Student: The target is coenzyme PQQ synthesis protein D (PqqD) from Salinibacter: MASLDDSIAATDSFASAEVDDERILLDPETGTYYGLNPVGDHVLRMVEDADTERVSIRSVVDALHDTFPDEDYDRLSEDVLTFVDEMEDFDLLLVHD

The starting design is an 85-residue minibinder: SEVPRARAEGLREIARKIKAYRDKKFPGEGPSEPRGVMPWPFGEDGAELLAVVRRIFASTSAEEIRALLERAKALIDEIIDKQLN

Co-folded model of the target and the binder:
């Protein structure tokens, strides 16, 4: 559903903490928690740390590829888009087209 | 400021205990995928713990957060002892 031309924004609806190599998200409203892999953790941090309210998904993939230059760009794009779709489904990110 | 830091540190300690519980109860189910959606792992035994976590999230007092953290840790230990031991 999301595309590289869409933008994403953080929500304030959950708490997060990094434990070992895993980022744990906790939604105190539902008692649901989530574990994120390193790609998801990195994406979420970029969105949370951005100077702007919204960040384009393309800019996130570009920055991620700069961080992991041995990874294939198209694979990173697919992983980021899948992650964004999942996070939107859980109301953990906002997506703007 | 002291309140956001106390909350973040407290929630990290709680997350550490939840991860340890998850890893023990569901071995091999790590964060290999972007989503690792887990239902509240404690069932009905976790109702008070959830209420305490909600209060930590809403609190504006570092002293209150620290006290709630100690209660949360004790509750997790009790749940783990009851369900896993």
């Amino acid at each position: 559903m999301a595309s590289l031309d869409d933008s994403i924004a953080a929500t304030d609806s959950f708490a997060s903490a990094e434990v070992d190599d895993e980022r744990i998200l906790l939604d105190p409203e539902t008692g649901t928690y989530y574990g994120l892999n390193p790609v998801g953790d990195h994406v979420l941090r970029m969105v949370e740390d951005a100077d702007t309210e919204r960040v384009s998904i393309r800019s996130v993939v570009d920055a991620l590829h700069d961080t992991f230059p041995d990874e294939d760009y198209d694979r990173l794009s697919e992983d980021v888009l899948t992650f964004v779709d999942e996070m939107e489904d859980f109301d953990l990110l906002l997506v703007h087209d | 400021s002291e309140v956001p830091r106390a909350r973040a540190e407290g929630l990290r300690e709680i997350a550490r205990k939840i991860k340890a519980y998850r890893d023990k109860k569901f071995p091999g189910e790590g964060p290999s995928e972007p989503r690792g959606v887990m239902p509240w792992p404690f069932g009905e035994d976790g109702a008070e713990l959830l209420a305490v976590v909600r209060r930590i999230f809403a609190s504006t007092s570092a002293e209150e957060i620290r006290a709630l953290l100690e209660r949360a840790k004790a509750l997790i230990d009790e749940i783990i002892d009851k369900q896993l031991n």

How does it sit on the target?

Tutor: All structures and outcomes here come from computed predictions, with nothing measured. The binder's first helix lies across the target's strands, with binder A15 against target I24, binder I18 against target Y33, and binder R22 forming a salt bridge to target E22. A loop and short strand follow, placing binder P31 on target E22, G35 and L36, and binder V37 on target Y34 and F90. From the second helix, binder R54 and F57 reach the target loop around P28.

Each step changes the parent sequence, meaning the best binder so far, and is compared with it.

Student: What does R54→L/F57→V do?

Tutor: It underperforms the start in silico. Binder R54 hydrogen-bonds to the backbone of target P28 and E29, while binder F57 covers target F14, A15 and P28. Leucine cannot make those bonds and valine has less reach, but the variant has no reliable pose, and neither substitution can be blamed alone.

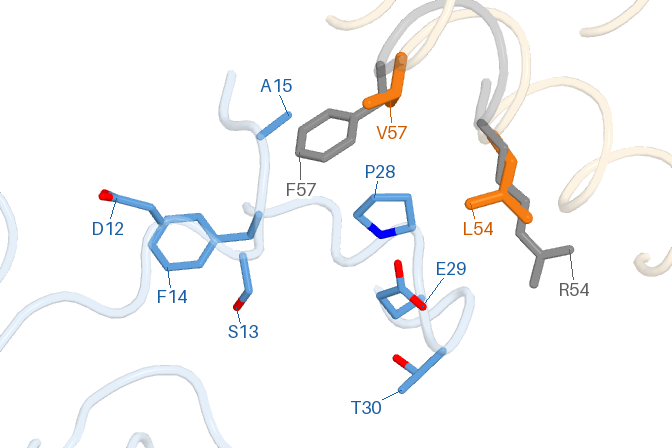
R54→L/F57→V, with old side chains gray, new ones orange, and target residues including F14, A15, P28 and E29 blue. Throughout, dashed lines are the polar contacts of just the one model drawn; a bond that most other predictions lack is treated as absent in the text.

Student: And R12→I/G36→I?

Tutor: This also underperforms in silico. In the parent sequence, R12 hydrogen-bonds to the backbone of target E18, and binder G36 pairs its backbone with target G35. Isoleucine lacks arginine's donors and may restrict the glycine's loop, though the variant's placement is too uncertain to tell.

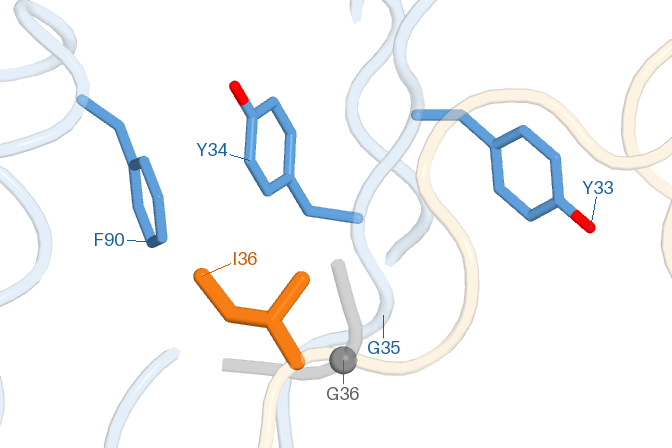
G36→I overlaid on the earlier design's pose, near target Y33, Y34, G35 and F90.

Student: What about P41→D, just after the binder's strand?

Tutor: It outperforms the start by a wide margin in silico and becomes the parent sequence. Proline rests on target Y33, whereas aspartate only grazes target G31, T32 and Y33. Elsewhere, binder K19 gains target I24, binder V37 gains target E86, and binder G36 forms a backbone hydrogen bond with target N37, although binder L11 leaves target A15. Removing the rigid ring may let the neighboring strand settle better.

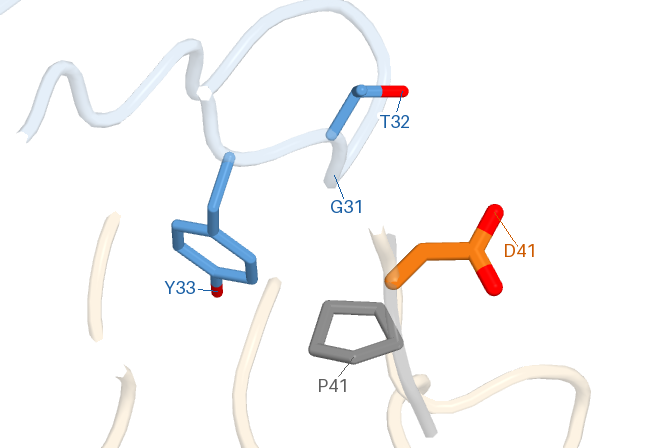
P41→D beside target G31, T32 and Y33, with the old binder overlaid on the new pose.

Student: How does L50→N/R54→Q fare in the second helix?

Tutor: It comes out about level in silico and is not kept. Binder position 50 trades packing on target P28 and G31 for a hydrogen bond to target Y33. Binder Q54 still touches target P28 and bonds to target E29, so the new polar contacts may roughly replace what is lost.

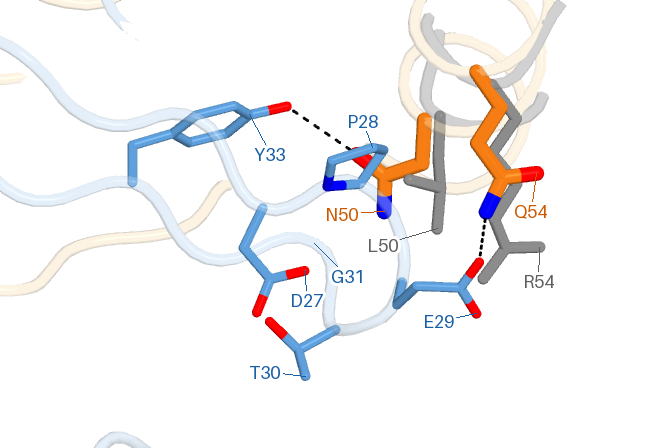
L50→N/R54→Q with target P28, E29, G31 and Y33.

Student: What happens with F42→R?

Tutor: That substitution underperforms badly in silico. Binder F42, a loop residue, lies against target Y33, while arginine finds no lasting partner. The pose shifts and binder G36 loses its bond to target N37, suggesting that the phenyl ring helps position this whole stretch.

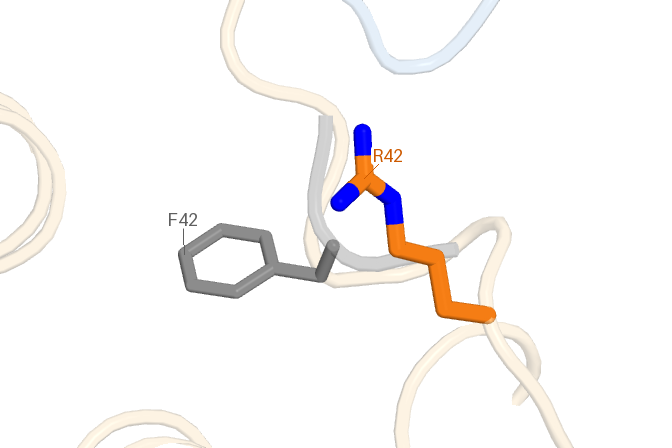
F42→R with the old binder overlaid on the new pose and no target residue near enough to draw.

Student: And I18→L/P31→N?

Tutor: The pair roughly matches the parent sequence in silico, so it is set aside. Binder L18 keeps target Y33 and adds target L26, but binder N31 gives up proline's contacts with target E22, G35, L36 and N37. A gain in the helix may offset a loss in the loop.

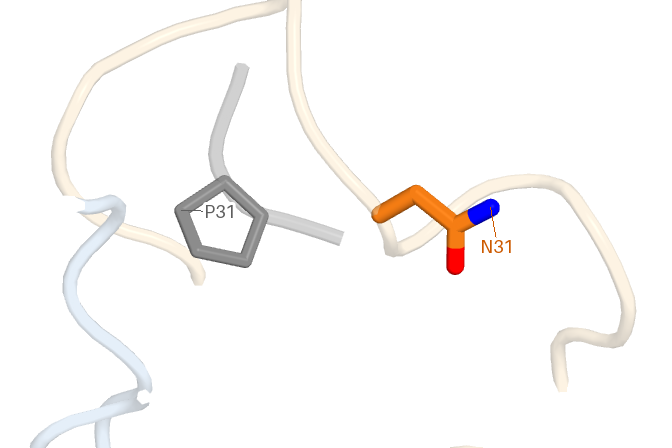
P31→N with the old binder superimposed on the new pose and no target residue within drawing range.

Student: What does P31→H do by itself?

Tutor: It underperforms by a large margin in silico. Histidine likewise fails to hold the patch that proline's compact ring covers. Asparagine loses those contacts too, so either binder L18 compensates in the previous step or histidine carries an extra cost.

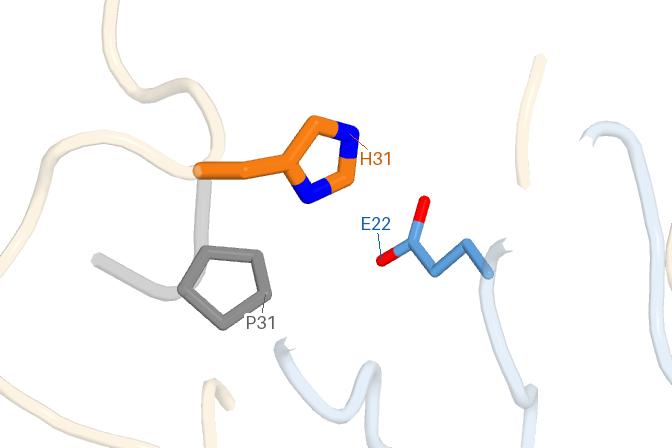
P31→H near target E22, with the old binder overlaid on the new pose.

Student: How about F42→W?

Tutor: In silico, it underperforms heavily. Tryptophan does not keep phenylalanine's contact with target Y33, and nearby binder W40 loses target I24 and Y34, while binder V37 loses target L36. The larger ring appears to unsettle the strand, so being aromatic is not enough.

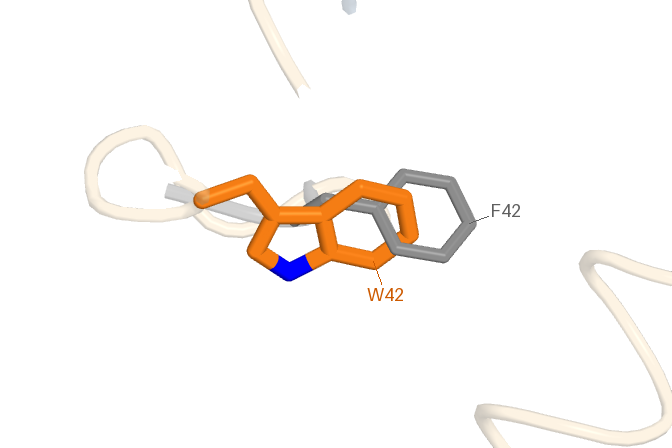
F42→W with the old binder placed on the new pose and no target residue close enough to show.

Student: What comes of R22→Q in the first helix?

Tutor: It strongly underperforms in silico. The salt bridge to target E22 disappears, and the shorter, neutral glutamine merely brushes target I24. Binder K19 forms its own bridge to target E22, but that apparently cannot replace the arginine's.

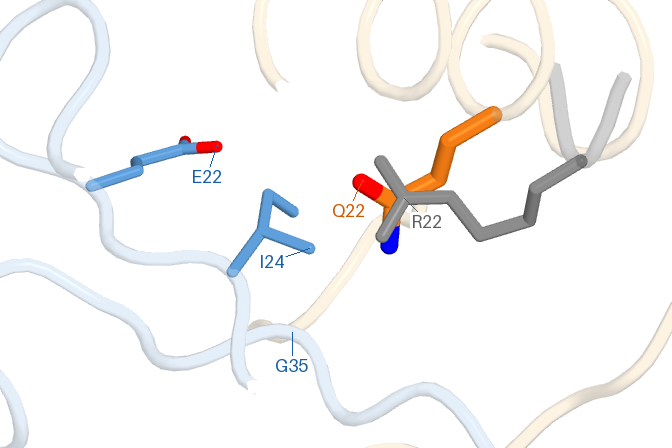
R22→Q with target E22, I24 and G35.

Student: And I14→A, in the same helix?

Tutor: This step underperforms sharply in silico. Isoleucine only skims target L26 and alanine makes no stable contact, so the interface explains little. Perhaps the larger side chain supports the binder's own fold.

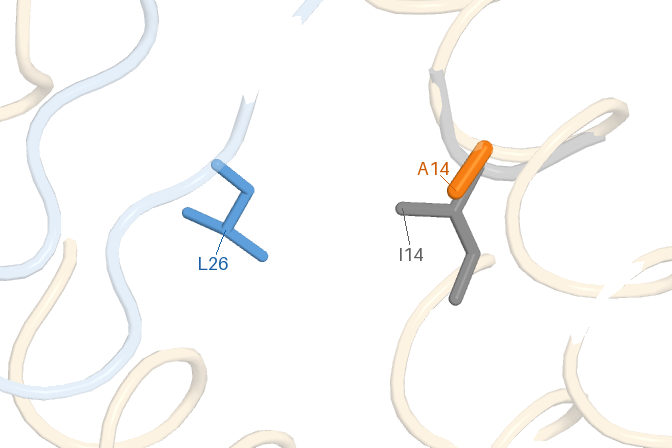
I14→A beside target L26.

Student: What about E33→N/G36→T in the loop before the strand?

Tutor: Together they underperform in silico. Asparagine removes a negative charge near target D79, which should be favorable. However, threonine loses glycine's backbone bonds to target N37 and E86, and binder P31 comes away from target G35, L36 and N37. The loop may need glycine's flexibility, though the two effects are not separated.

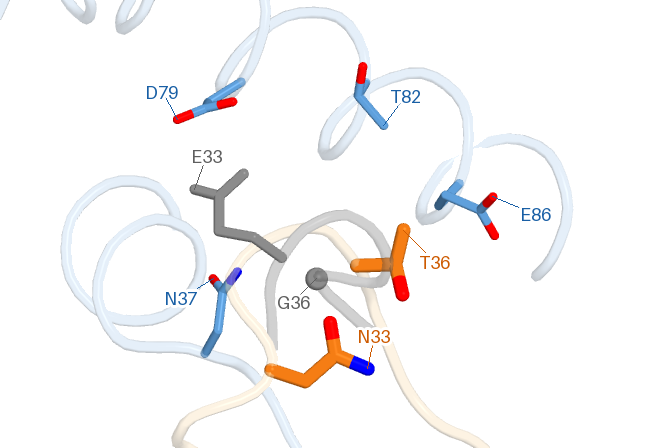
E33→N/G36→T with target N37, D79, T82 and E86.

Student: How does D41→I compare?

Tutor: It greatly underperforms the parent sequence in silico. Isoleucine packs against target T32, which aspartate hardly touches. Both proline and isoleucine thus make more direct contact here and fare worse, suggesting that this loop position suits a small polar residue.

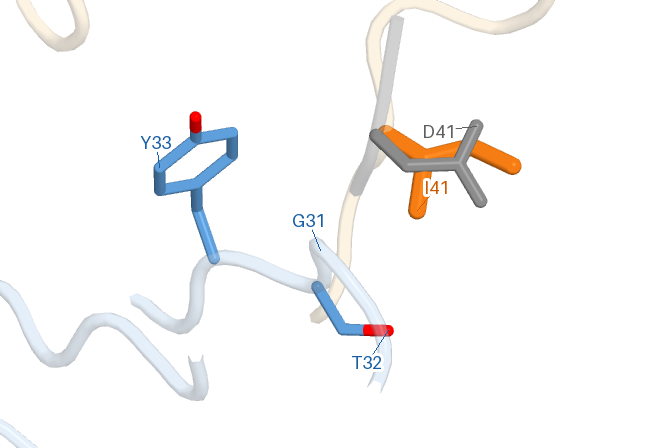
D41→I next to target G31, T32 and Y33.

Student: What does V53→F do in the second helix?

Tutor: Performance is essentially unchanged in silico, and valine stays. Phenylalanine reaches target L26 and Y33, where valine only grazes the tyrosine, while binder R12 loses target A17. There seems to be room for a ring, but no net reward.

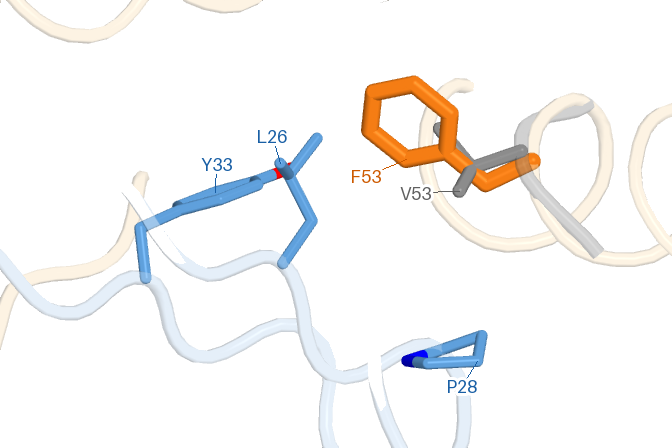
V53→F with target L26, P28 and Y33.

Student: And K19→I?

Tutor: It underperforms severely in silico. Binder K19 stretches from the first helix across target V19, E22 and I24. Isoleucine retains the hydrophobic partners but misses the glutamate. A long chain with a positive tip probably fits this partly greasy, partly acidic surface better.

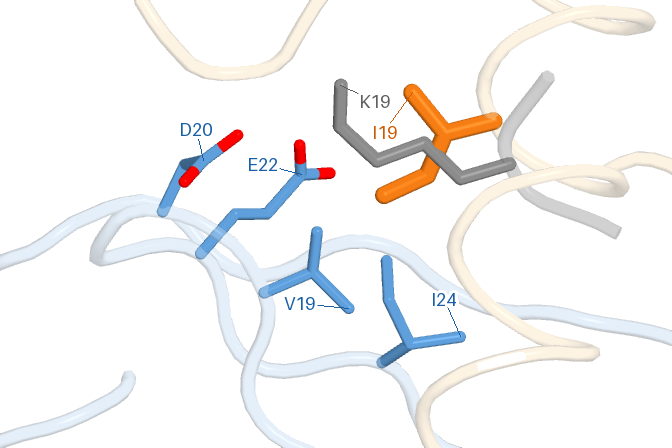
K19→I among target V19, D20, E22 and I24.

Student: What is the result of M38→W/F42→Y?

Tutor: The variant underperforms in silico. Binder position 38 keeps its backbone bond to target G35, and position 42 still lies against target Y33. With both preserved, the contacts do not explain the decline.

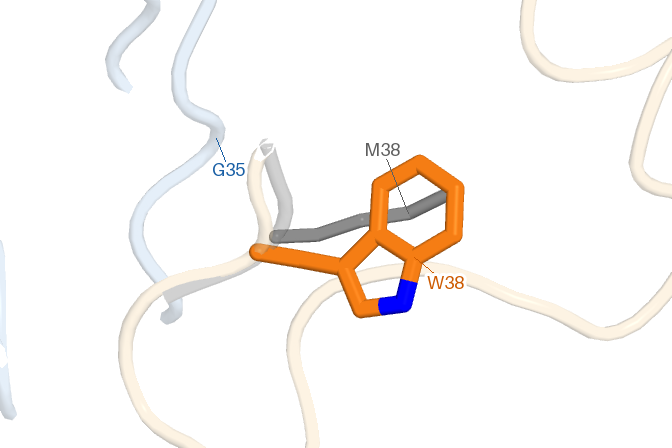
M38→W beside target G35.

Student: How about I18→P/F57→Y?

Tutor: That pair underperforms by a wide margin in silico. In the parent sequence, I18 touches target Y33 and binder F57 touches target A15 and P28, but the variant cannot be placed with confidence. Proline within a helix interrupts backbone hydrogen bonding, making it the likelier cause, although tyrosine may contribute.

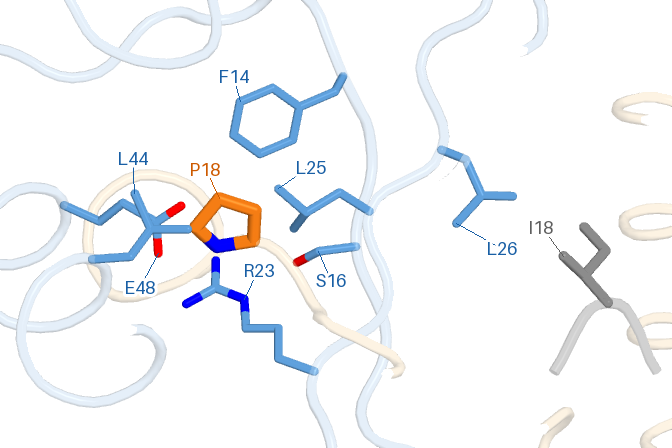
I18→P overlaid on the earlier design's pose, with target residues including F14, S16, L25 and L26.

Student: What happens with K19→A?

Tutor: It underperforms in silico, though less than isoleucine does. Alanine barely reaches target I24 and loses target V19 and E22, and a new salt bridge from binder E33 to target R75 does not rescue it. Alanine suits a helix better than isoleucine, which might explain the milder loss.

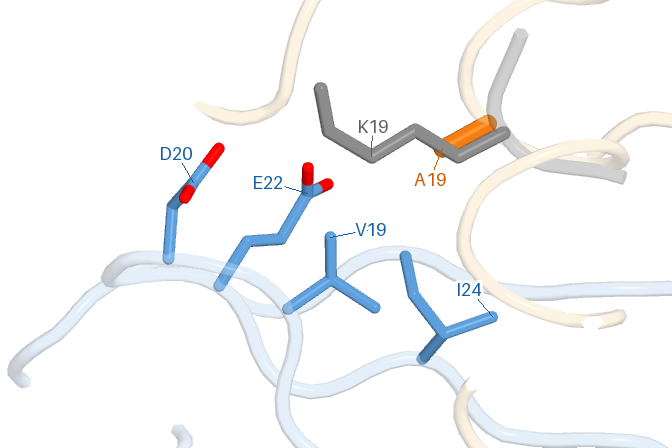
K19→A with target V19, D20, E22 and I24.

Student: And R35→P/A47→P?

Tutor: In silico, these substitutions underperform badly. Binder R35 only brushes target N37 and E86, whereas proline settles against target V39, D79, V80 and F83. Meanwhile, binder P31 loses target E22 and G35. Binder position 47 has no stable target contact either way, but proline could distort its helix, so either change may be responsible.

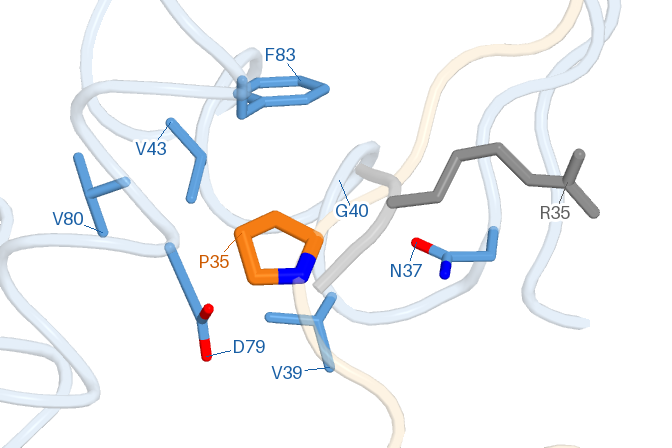
R35→P near target V39, D79, V80 and F83, with the old binder overlaid on the new pose.

Student: What does I18→A/F57→L give?

Tutor: It outperforms the parent sequence in silico, and both substitutions are kept. Binder A18 still touches target Y33, while binder L57 retains target P28 and releases target A15. Binder V53 gains target L26 as binder R12 loses target A17. Smaller side chains may let the helices sit more snugly, but neither substitution can take the credit alone.

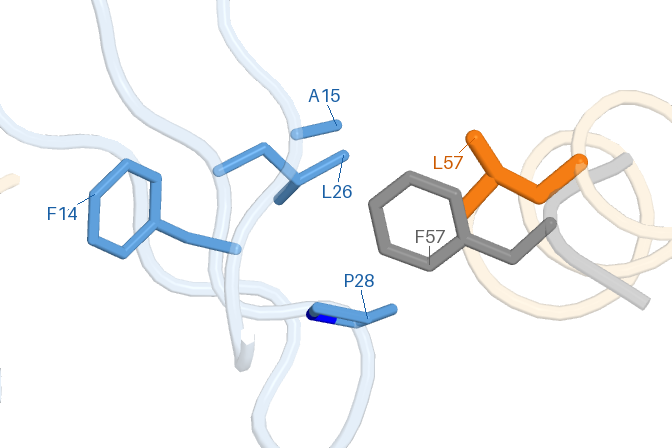
F57→L with target F14, A15, L26 and P28.

Student: Which design is best overall?

Tutor: The one carrying I18→A/P41→D/F57→L, which far outperforms the start in silico and has a confidently predicted interface: SEVPRARAEGLREIARKAKAYRDKKFPGEGPSEPRGVMPWDFGEDGAELLAVVRRILASTSAEEIRALLERAKALIDEIIDKQLN

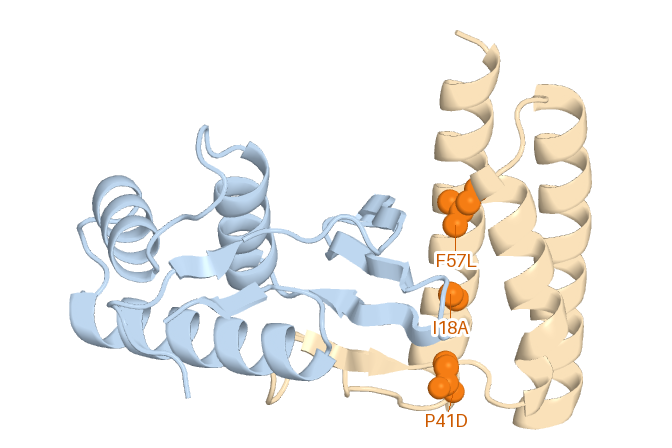
The whole final complex, with the target pale blue, the binder pale orange, and side chains that differ from the start as orange spheres.

Student: So what does this target want from a binder?

Tutor: The predictions favor a short strand paired with the target's own. Binder G36, M38 and W40 make backbone hydrogen bonds to target N37, G35 and Y33, respectively, while hydrophobic binder V37 and P39 cover target Y34 and F90. In the binder's flanking loops, they favor proline at 31, probably glycine at 36, aspartate at 41 and phenylalanine at 42.

In the first helix, they favor long, positive side chains at binder 19 and 22, facing target E22, and isoleucine over alanine at 14. Alanine at binder 18 is favored together with leucine at 57, while binder L50, V53 and R54 cover the region around target L26 and P28.

The models argue against removing those first-helix charges, putting a hydrophobic residue at binder 41, or placing arginine or tryptophan at 42. Prolines within the helices also look risky, though they appear only in paired substitutions. Extra contact alone does not ensure better predicted binding.